# Designing a nanobody against an HNH domain-containing protein

The target is an HNH domain-containing protein from Gammaproteobacteria.

Target sequence: MAPRNHPAECTLCRKKRLLEFHHLIPRKIHRRTFYRRNFTRKELNIGIWICRFCHKGLHKIYSEMELAKNFHDLERLRKDSKIQRHVTWVKKQKTAEV

Starting nanobody, numbered sequentially along the chain: QVQLVESGGGLVQAGGSLKVSCAASGRRFGGYEMAWFRQAPGKEREFVSGISFGGITDYADSVKGRFTISRDNTKNTVSLQMDSLKPEDTAVYYCAAGRGVGSLGRYPSELAYWGQGTQVTVSS

Folding the sequences together gives this model.
Amino acid sequence: MAPRNHPAECTLCRKKRLLEFHHLIPRKIHRRTFYRRNFTRKELNIGIWICRFCHKGLHKIYSEMELAKNFHDLERLRKDSKIQRHVTWVKKQKTAEV
Amino acid sequence: QVQLVESGGGLVQAGGSLKVSCAASGRRFGGYEMAWFRQAPGKEREFVSGISFGGITDYADSVKGRFTISRDNTKNTVSLQMDSLKPEDTAVYYCAAGRGVGSLGRYPSELAYWGQGTQVTVSS
Repeated sequence: MAPRNHPAECTLCRKKRLLEFHHLIPRKIHRRTFYRRNFTRKELNIGIWICRFCHKGLHKIYSEMELAKNFHDLERLRKDSKIQRHVTWVKKQKTAEV
Repeated sequence: QVQLVESGGGLVQAGGSLKVSCAASGRRFGGYEMAWFRQAPGKEREFVSGISFGGITDYADSVKGRFTISRDNTKNTVSLQMDSLKPEDTAVYYCAAGRGVGSLGRYPSELAYWGQGTQVTVSS
């Protein structure tokens, strides 16, 4: 279930596009014992609003487990070189993904 | 909520080694972002090292290569192995914790829980 109010811009590329909600701990990971035992439901549902190009890029570059373990932190998402190369490419696209 | 208790501080000669540890009580330890800060007299508290719940580590430039942070989720502890110690490392070392989904906790304002500190003194 997505939050009611979201920003106008993609959190990663900053473009004004149609946005999707990205769980910082991806939903498929929520069922894992470690995550069920160590996080509240509210924490598991923390996320960011990003465009489809950026969202597809995250999952192409990193597995859901890697995203949960290493990129649940927004500052690290923004500073990662692989993600930033993709975001730079996304910034050059005029429309949301096909 | 969590309570944090540091241990392992003491007096050591320059060039020596010391391990400080932080025991955490409370639920859901595996989900905490854990960090070490230090404060020397007359100075502001500064970040030393952090470890995410996923095991990502970070270090202040002044301690890189000399300090190693680790965590043990079965014992609810975080540790800082300090090698090649210098007089400039003398400080009270604080363990700190926060719920870090969305943030890594590099700044004191991002960490909700703090220990009372353990003194580390490095003699020349």

All structures and outcomes here are computed predictions, with no binding measurements behind them.

## CDR1 and the surface around target Asn38

The starting nanobody is the first template. Its Arg28, in CDR1, rests against Asn38 on a target helix. What does R28N do?

Prediction: The mutant ranks worse and is set aside. It has no reliable modelled placement on the target, so its contacts cannot be read. Asparagine may be too short to cover the surface that arginine reaches.

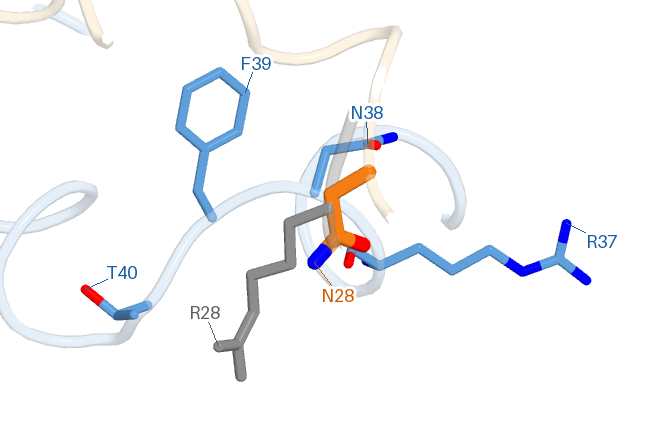
R28N beside target Arg37, Asn38, Phe39 and Thr40, with the old side chain gray, the new one orange and the target's residues blue. Only one of the repeated predictions is pictured each time, with dashes for its possible hydrogen bonds; the description keeps to bonds found in a majority of the models.

In CDR1, Phe29 grazes target Asn38, and Gly31 grazes target Asn38 and Phe39. How does F29I/G31R fare?

Prediction: It scores below the template, which stays. The binding geometry is uncertain. A large side chain at 31 could crowd the interface, or losing the ring at 29 could reshape the loop.

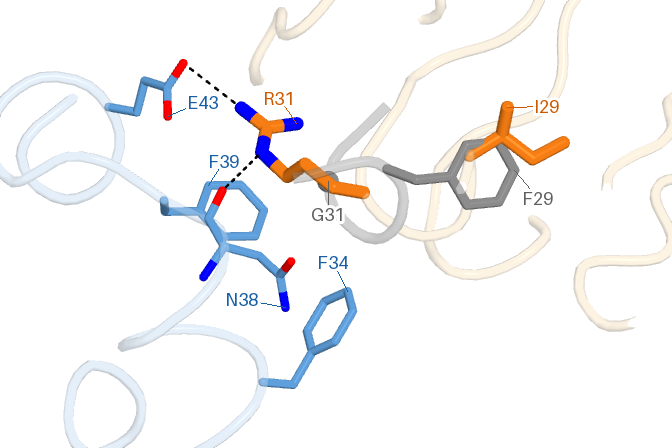
F29I/G31R near target Phe34, Asn38, Phe39 and Glu43.

The binder's Gly30 makes a backbone hydrogen bond to target Asn38, while Gly54 in CDR2 brushes target Lys69, Asn70 and His72. What follows from G30T/G54F?

Prediction: The pair is computed to be strongly unfavorable and is dropped. No dependable pose emerges. Glycine tolerates tight spaces and unusual backbone angles, and either site might need that freedom.

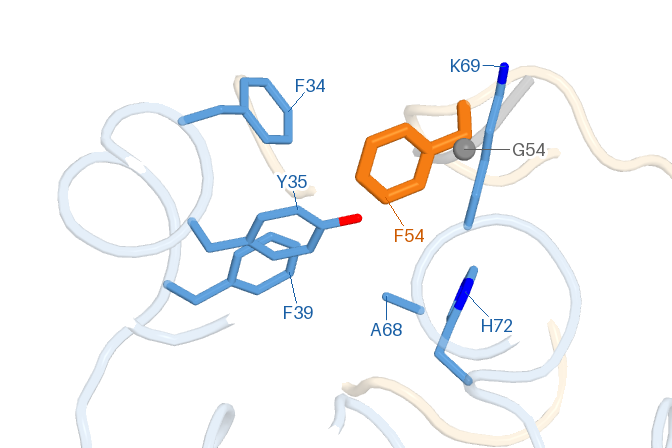
G54F among target Phe34, Tyr35, Phe39, Ala68, Lys69 and His72.

Binder Arg28 lies against target Asn38, with Phe29 at the fringe of the same residue. What happens with R28W/F29I?

Prediction: This mutant ranks far worse, leaving the template unchanged. Its position on the target is again unresolved. Bulk alone may not replace the flexible, charged arginine, although F29I could also be responsible.

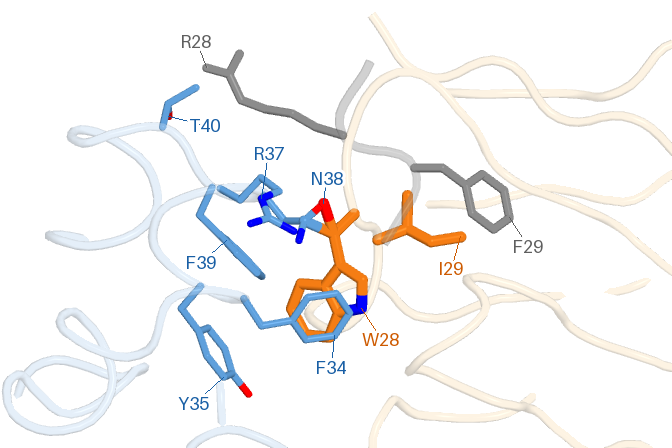
R28W/F29I near target Phe34, Tyr35, Arg37, Asn38, Phe39 and Thr40.

## The surface from target Lys69 to Arg76

Gly102 in CDR3 forms a backbone-to-backbone hydrogen bond with target His72. What is the effect of adding a methyl group with G102A?

Prediction: The score is about level, and the template keeps its glycine. Ala102 leans on target Glu75 in place of the His72 bond, perhaps an even trade.

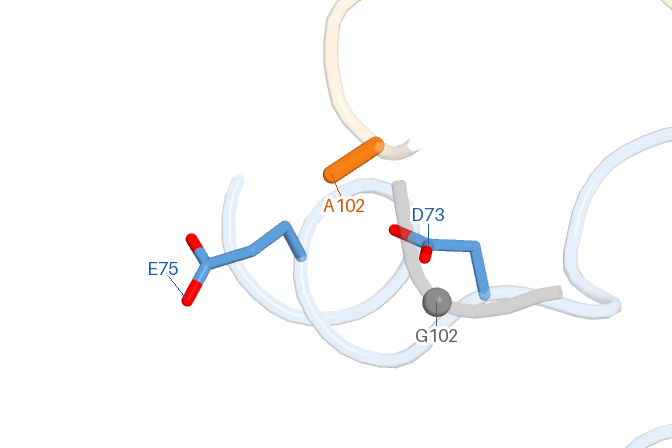
G102A by target Asp73 and Glu75, with the old binder laid onto the new pose.

Asp58 in CDR2 has no lasting contact with the target. Does lengthening it with D58E matter?

Prediction: The mutant ranks better and becomes the template. Glu58 just reaches target Arg76. The extra methylene probably brings the negative charge nearer that positive side chain, although the contact itself is faint.

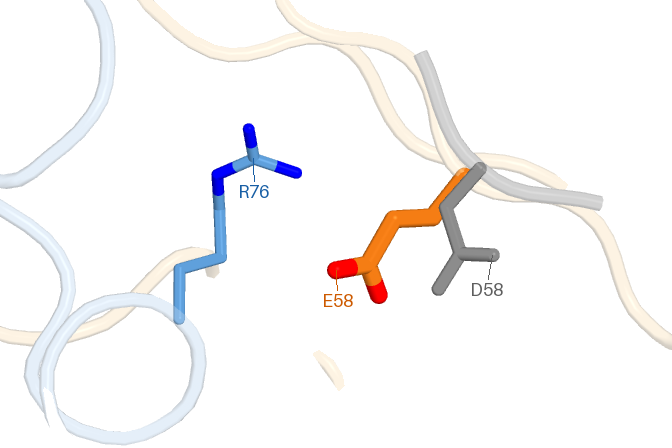
D58E beside target Arg76.

In CDR2, Ser52 lightly touches target Lys69 and His72, and Gly54 skims target Lys69. How does S52R/G54L compare?

Prediction: It is inferior by the score and is not kept. Arg52 forms a salt bridge with target Asp73 but also presses against the like-charged Arg76. Leu54 meets target Phe34 and Lys69, while binder Val101 loses target Leu24. Repulsion or a shifted fit may outweigh the added contacts.

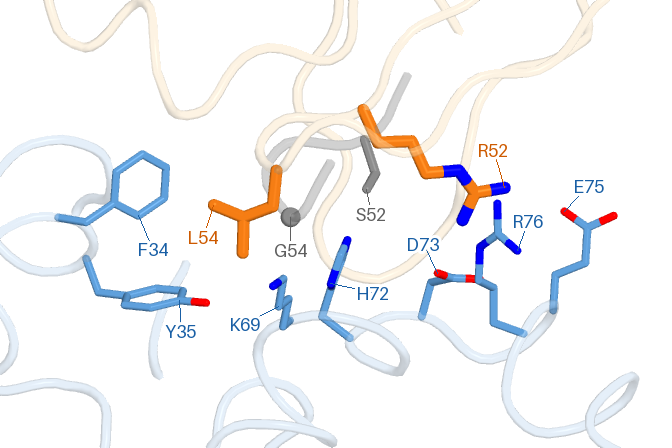
S52R/G54L among target Phe34, Tyr35, Lys69, His72, Asp73, Glu75 and Arg76.

Binder Arg28 now lies along target Asn38 and Thr40, and Gly102 still bonds to the backbone of target His72. What comes of R28G/G102A?

Prediction: A much weaker binder is expected, so the template stands. The mutant cannot be placed with confidence. Since G102A alone was neutral in a nearly identical design, removing the arginine is the likelier cause.

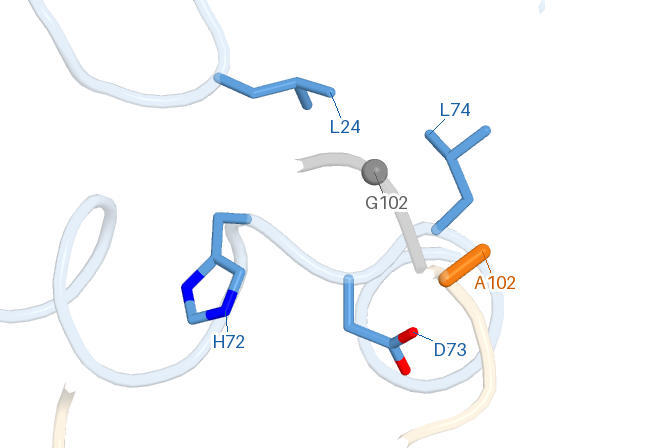
G102A near target Leu24, His72, Asp73 and Leu74, with the mutant laid onto the earlier design's pose.

Leu104 in CDR3 uses its backbone to hydrogen-bond with Asp73 in a target loop. What does L104S bring?

Prediction: This mutant scores above the template and replaces it. Ser104 sits against target Glu75 and hydrogen-bonds to it, and its backbone bonds to target Arg76. Binder Arg99 also settles against target Glu43. A small hydroxyl side chain plausibly suits this charged patch better than a hydrophobic one.

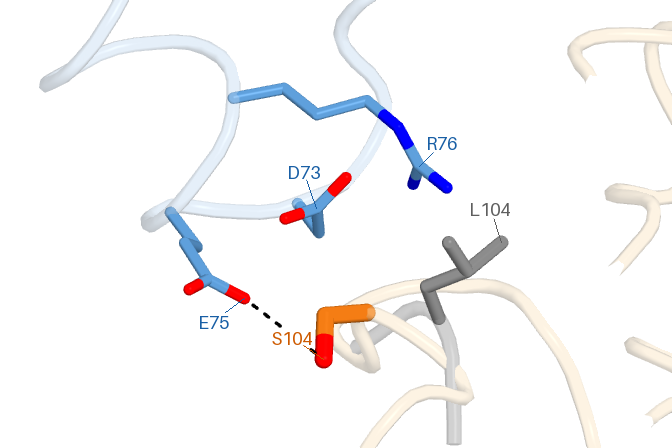
L104S beside target Asp73, Glu75 and Arg76.

## Binder positions 33 and 52, facing target His72

Glu33 in CDR1 hydrogen-bonds to target His72 and forms a salt bridge with target Arg76. Binder Ser52 grazes both, as well as target Lys69. What is the result of E33G/S52Y?

Prediction: It ranks far worse and is discarded. Gly33 makes no steady contact. Tyr52 spreads over target Asn70, His72 and Arg76 and hydrogen-bonds to Asp73, while binder Ser104 loses its bond to target Arg76. The ring apparently does not make up for the missing acid and may disturb its neighbors.

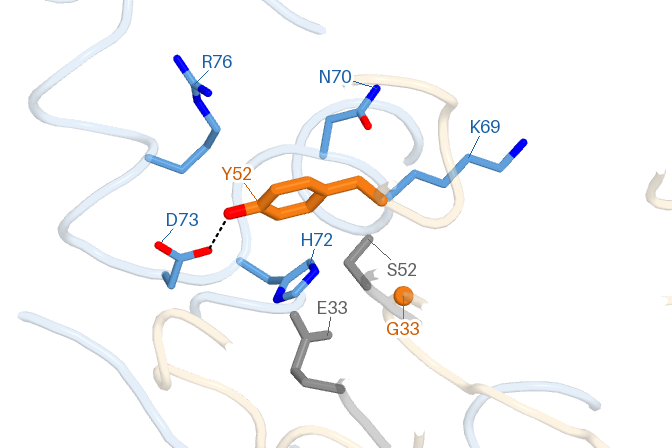
E33G/S52Y among target Lys69, Asn70, His72, Asp73 and Arg76.

With binder Glu33 still bonded to target His72 and Arg76, and Ser52 at their margin, how does E33K/S52D perform?

Prediction: The pair is computed to be favorable and is carried forward. Asp52 takes over both the His72 hydrogen bond and the Arg76 salt bridge, despite lying near the target's acidic Asp73. Lys33 only brushes target His72 and Asp73. In CDR3, the backbone bond of Gly102 moves to target Leu74, and Ser104 loses its hydrogen bond to target Glu75. The acid's role seems to have moved from 33 to 52, but neither edit is tested alone.

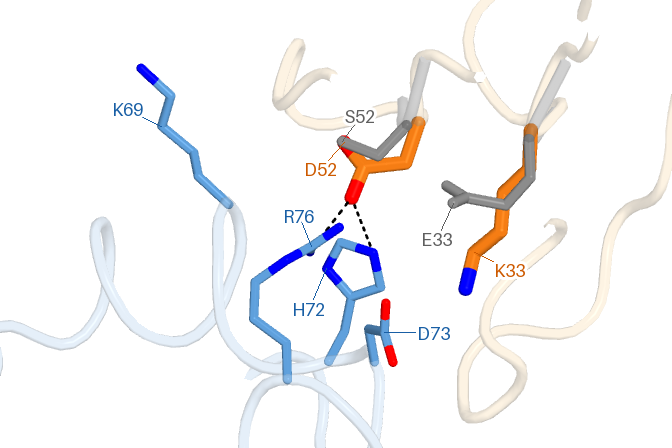
E33K/S52D near target Lys69, His72, Asp73 and Arg76.

## The flanks of the interface

Binder Phe29 skims target Asn38, and Ile56 in CDR2 rests on target Asn70 and Arg76. Where does F29L/I56L land?

Prediction: It scores far below the template, which is retained. Leu29 is out of steady contact, and Leu56 keeps only target Arg76. Binder Arg28 and Gly30 both lose their hold on target Asn38, and Arg28 also leaves Thr40. Phe29 may therefore support the shape of CDR1, though I56L could contribute to the drop.

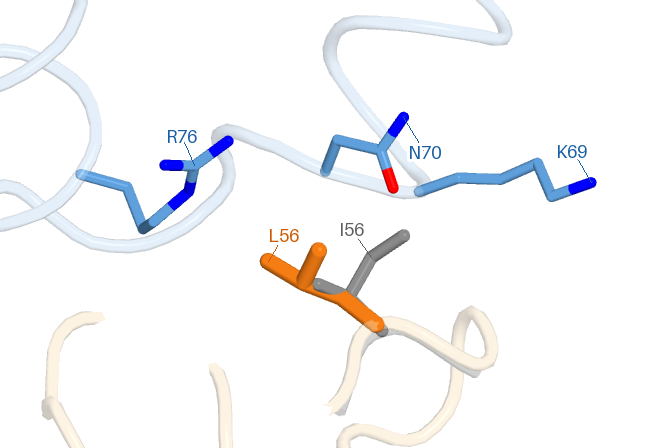
I56L beside target Lys69, Asn70 and Arg76.

Binder Ile56 contacts target Asn70 and Arg76, and Gly102 bonds to the backbone of target Leu74. What about I56H/G102A?

Prediction: The mutant is superior by the score and becomes the template. His56 lies against target Arg76, and Ala102 keeps the Leu74 bond. Binder Asp52 and Glu58 lose their salt bridges to target Arg76, so the contacts do not readily explain the gain. G102A was neutral earlier, which points toward histidine, but the template has changed since then.

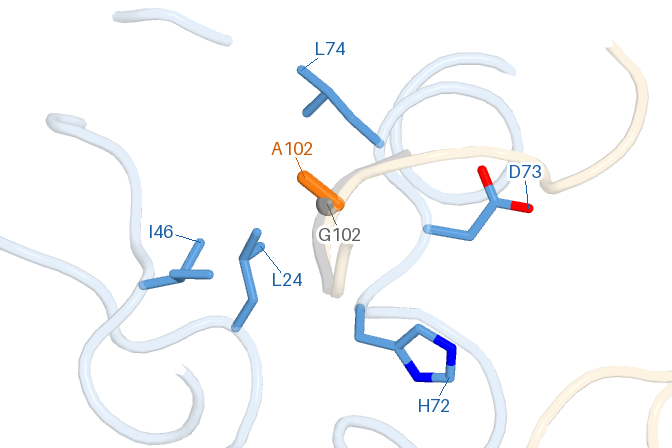
G102A near target Leu24, Ile46, His72, Asp73 and Leu74.

Binder Phe29 borders target Asn38, to which the Gly30 backbone is hydrogen-bonded. What does F29N/G30T change?

Prediction: It is expected to be a far weaker binder and is not adopted. Asn29 has no stable target contact. Thr30 still hydrogen-bonds to target Asn38, and binder Phe53 gains target Tyr35. The cost may lie in the loop's own shape, with both its ring and a glycine replaced.

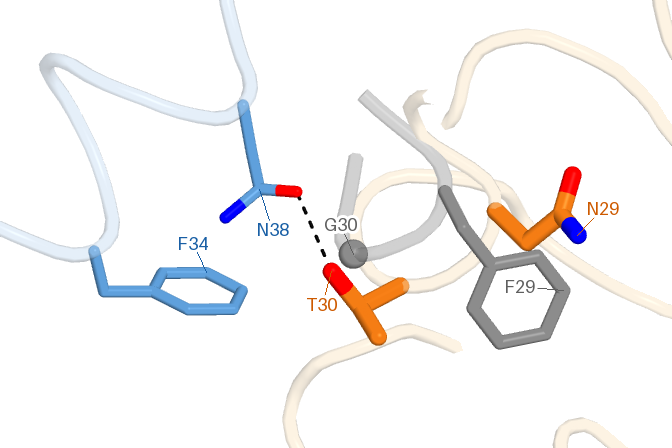
F29N/G30T beside target Phe34 and Asn38.

Ser103 in CDR3 makes only glancing contact with target Asp73. How does S103M rank?

Prediction: It ranks worse, and serine stays. Met103 is just as marginal a contact. Elsewhere, binder Val101 loses target Glu43, and binder Glu58 replaces Asp52 near the like-charged target Asp73. The hydrophobic side chain probably stays exposed and offers little in return.

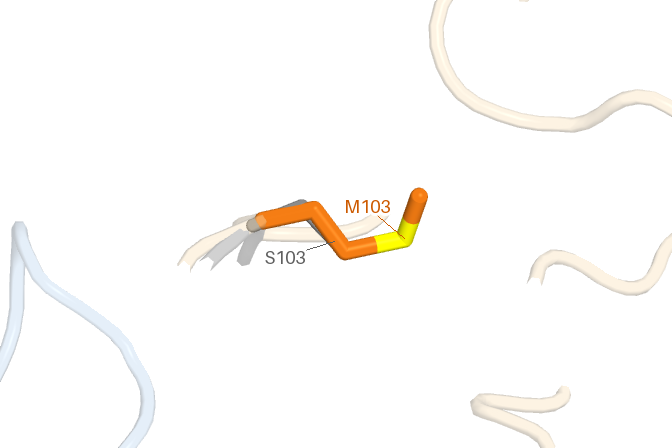
S103M, with no target residue close enough to be drawn.

Binder Gly30 holds target Asn38 through its backbone. What happens with G30F alone?

Prediction: The edit is computed to be highly unfavorable and is left behind. Phe30 lies against target Phe34 and Asn38, but the backbone hydrogen bond is gone. With threonine also faring poorly in pairs, the site seems to need glycine's small size or backbone freedom.

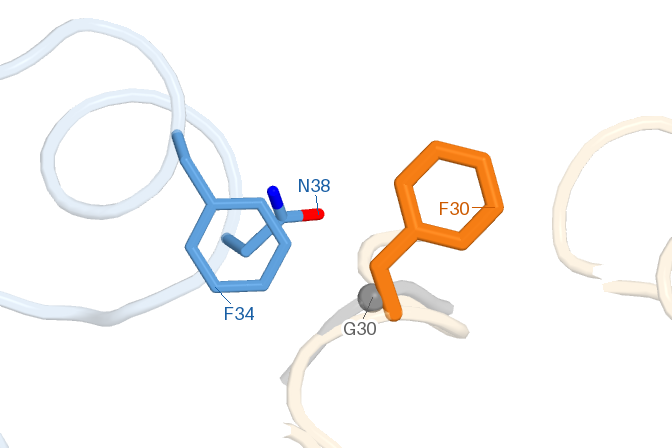
G30F beside target Phe34 and Asn38.

Binder Gly30 bonds to target Asn38, while Asp52 nestles against target His72 and hydrogen-bonds to it, close to Asp73. What does G30Q/D52Y give?

Prediction: It scores below the template, which remains. Gln30 touches target Phe34 and gives up the Asn38 bond. Tyr52 covers target Asn70, His72, Asp73 and Arg76, hydrogen-bonding to Asp73, and binder Lys33 gains a salt bridge there. However, binder Phe53 loses target Ile25, and Ala102 loses its bond to target Leu74. Either larger side chain could be shifting the binder off these contacts.

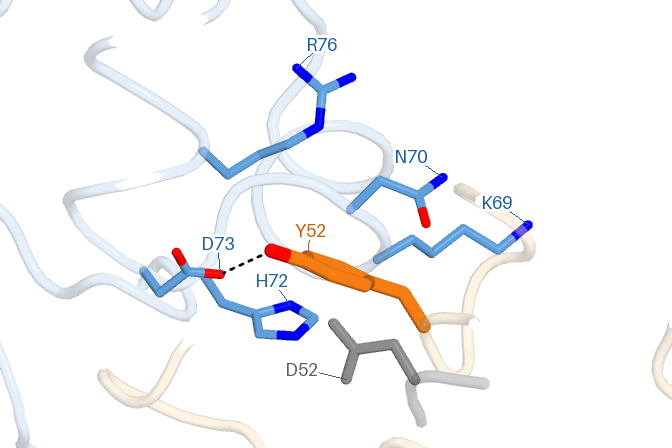
D52Y among target Lys69, Asn70, His72, Asp73 and Arg76.

## What this target wants from a binder

The best design carries E33K/S52D/I56H/D58E/G102A/L104S. It ranks far better than the start, and its interface is predicted with confidence.

Final sequence: QVQLVESGGGLVQAGGSLKVSCAASGRRFGGYKMAWFRQAPGKEREFVSGIDFGGHTEYADSVKGRFTISRDNTKNTVSLQMDSLKPEDTAVYYCAAGRGVASSGRYPSELAYWGQGTQVTVSS

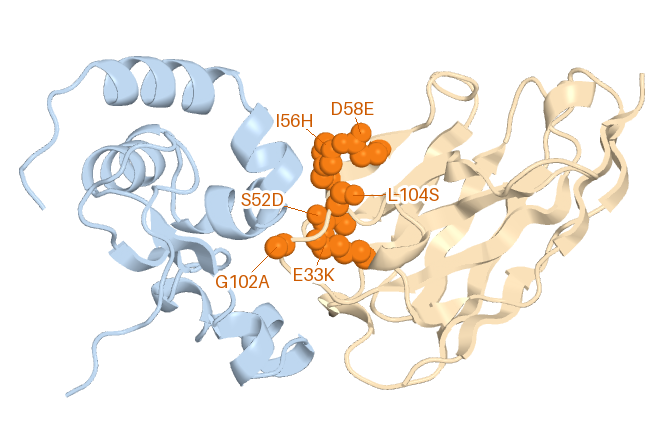
The whole final complex, with the target pale blue, the binder pale orange and the side chains that differ from the start as orange spheres.

The predictions favor a hydrophobic center with polar contacts around it. Binder Phe53 and Val101 both meet target Ile25, Phe39 and His72, and Val101 also reaches Glu43 and Ile46. Binder Arg99 bonds to the backbone of target Asn38 and forms a salt bridge with Glu43. These binder residues are never edited, so their importance is inferred from contacts alone.

In CDR1, the predictions favor the long Arg28 side chain along target Asn38 and Thr40, and a glycine at 30 whose backbone bonds to Asn38. Phe29 also looks worth keeping, although it only ever changes in pairs.

Toward target His72 through Arg76, the favored binder residues are mostly polar: Asp52 bonded to His72, in combination with Lys33, and His56 against Arg76, in combination with Ala102. Position 102 accepts glycine or alanine and bonds through its backbone to target Leu74. Glu58 and Ser104 each improve the ranking alone, though neither is a main contact in the final model.

The predictions argue against replacing binder Arg28 or Gly30, and against methionine at 103 or leucine at 104. Large side chains at 31, 52 and 54 also fare poorly, though always alongside another edit. Added contacts are no guarantee of a better ranking here, especially when existing backbone hydrogen bonds are lost.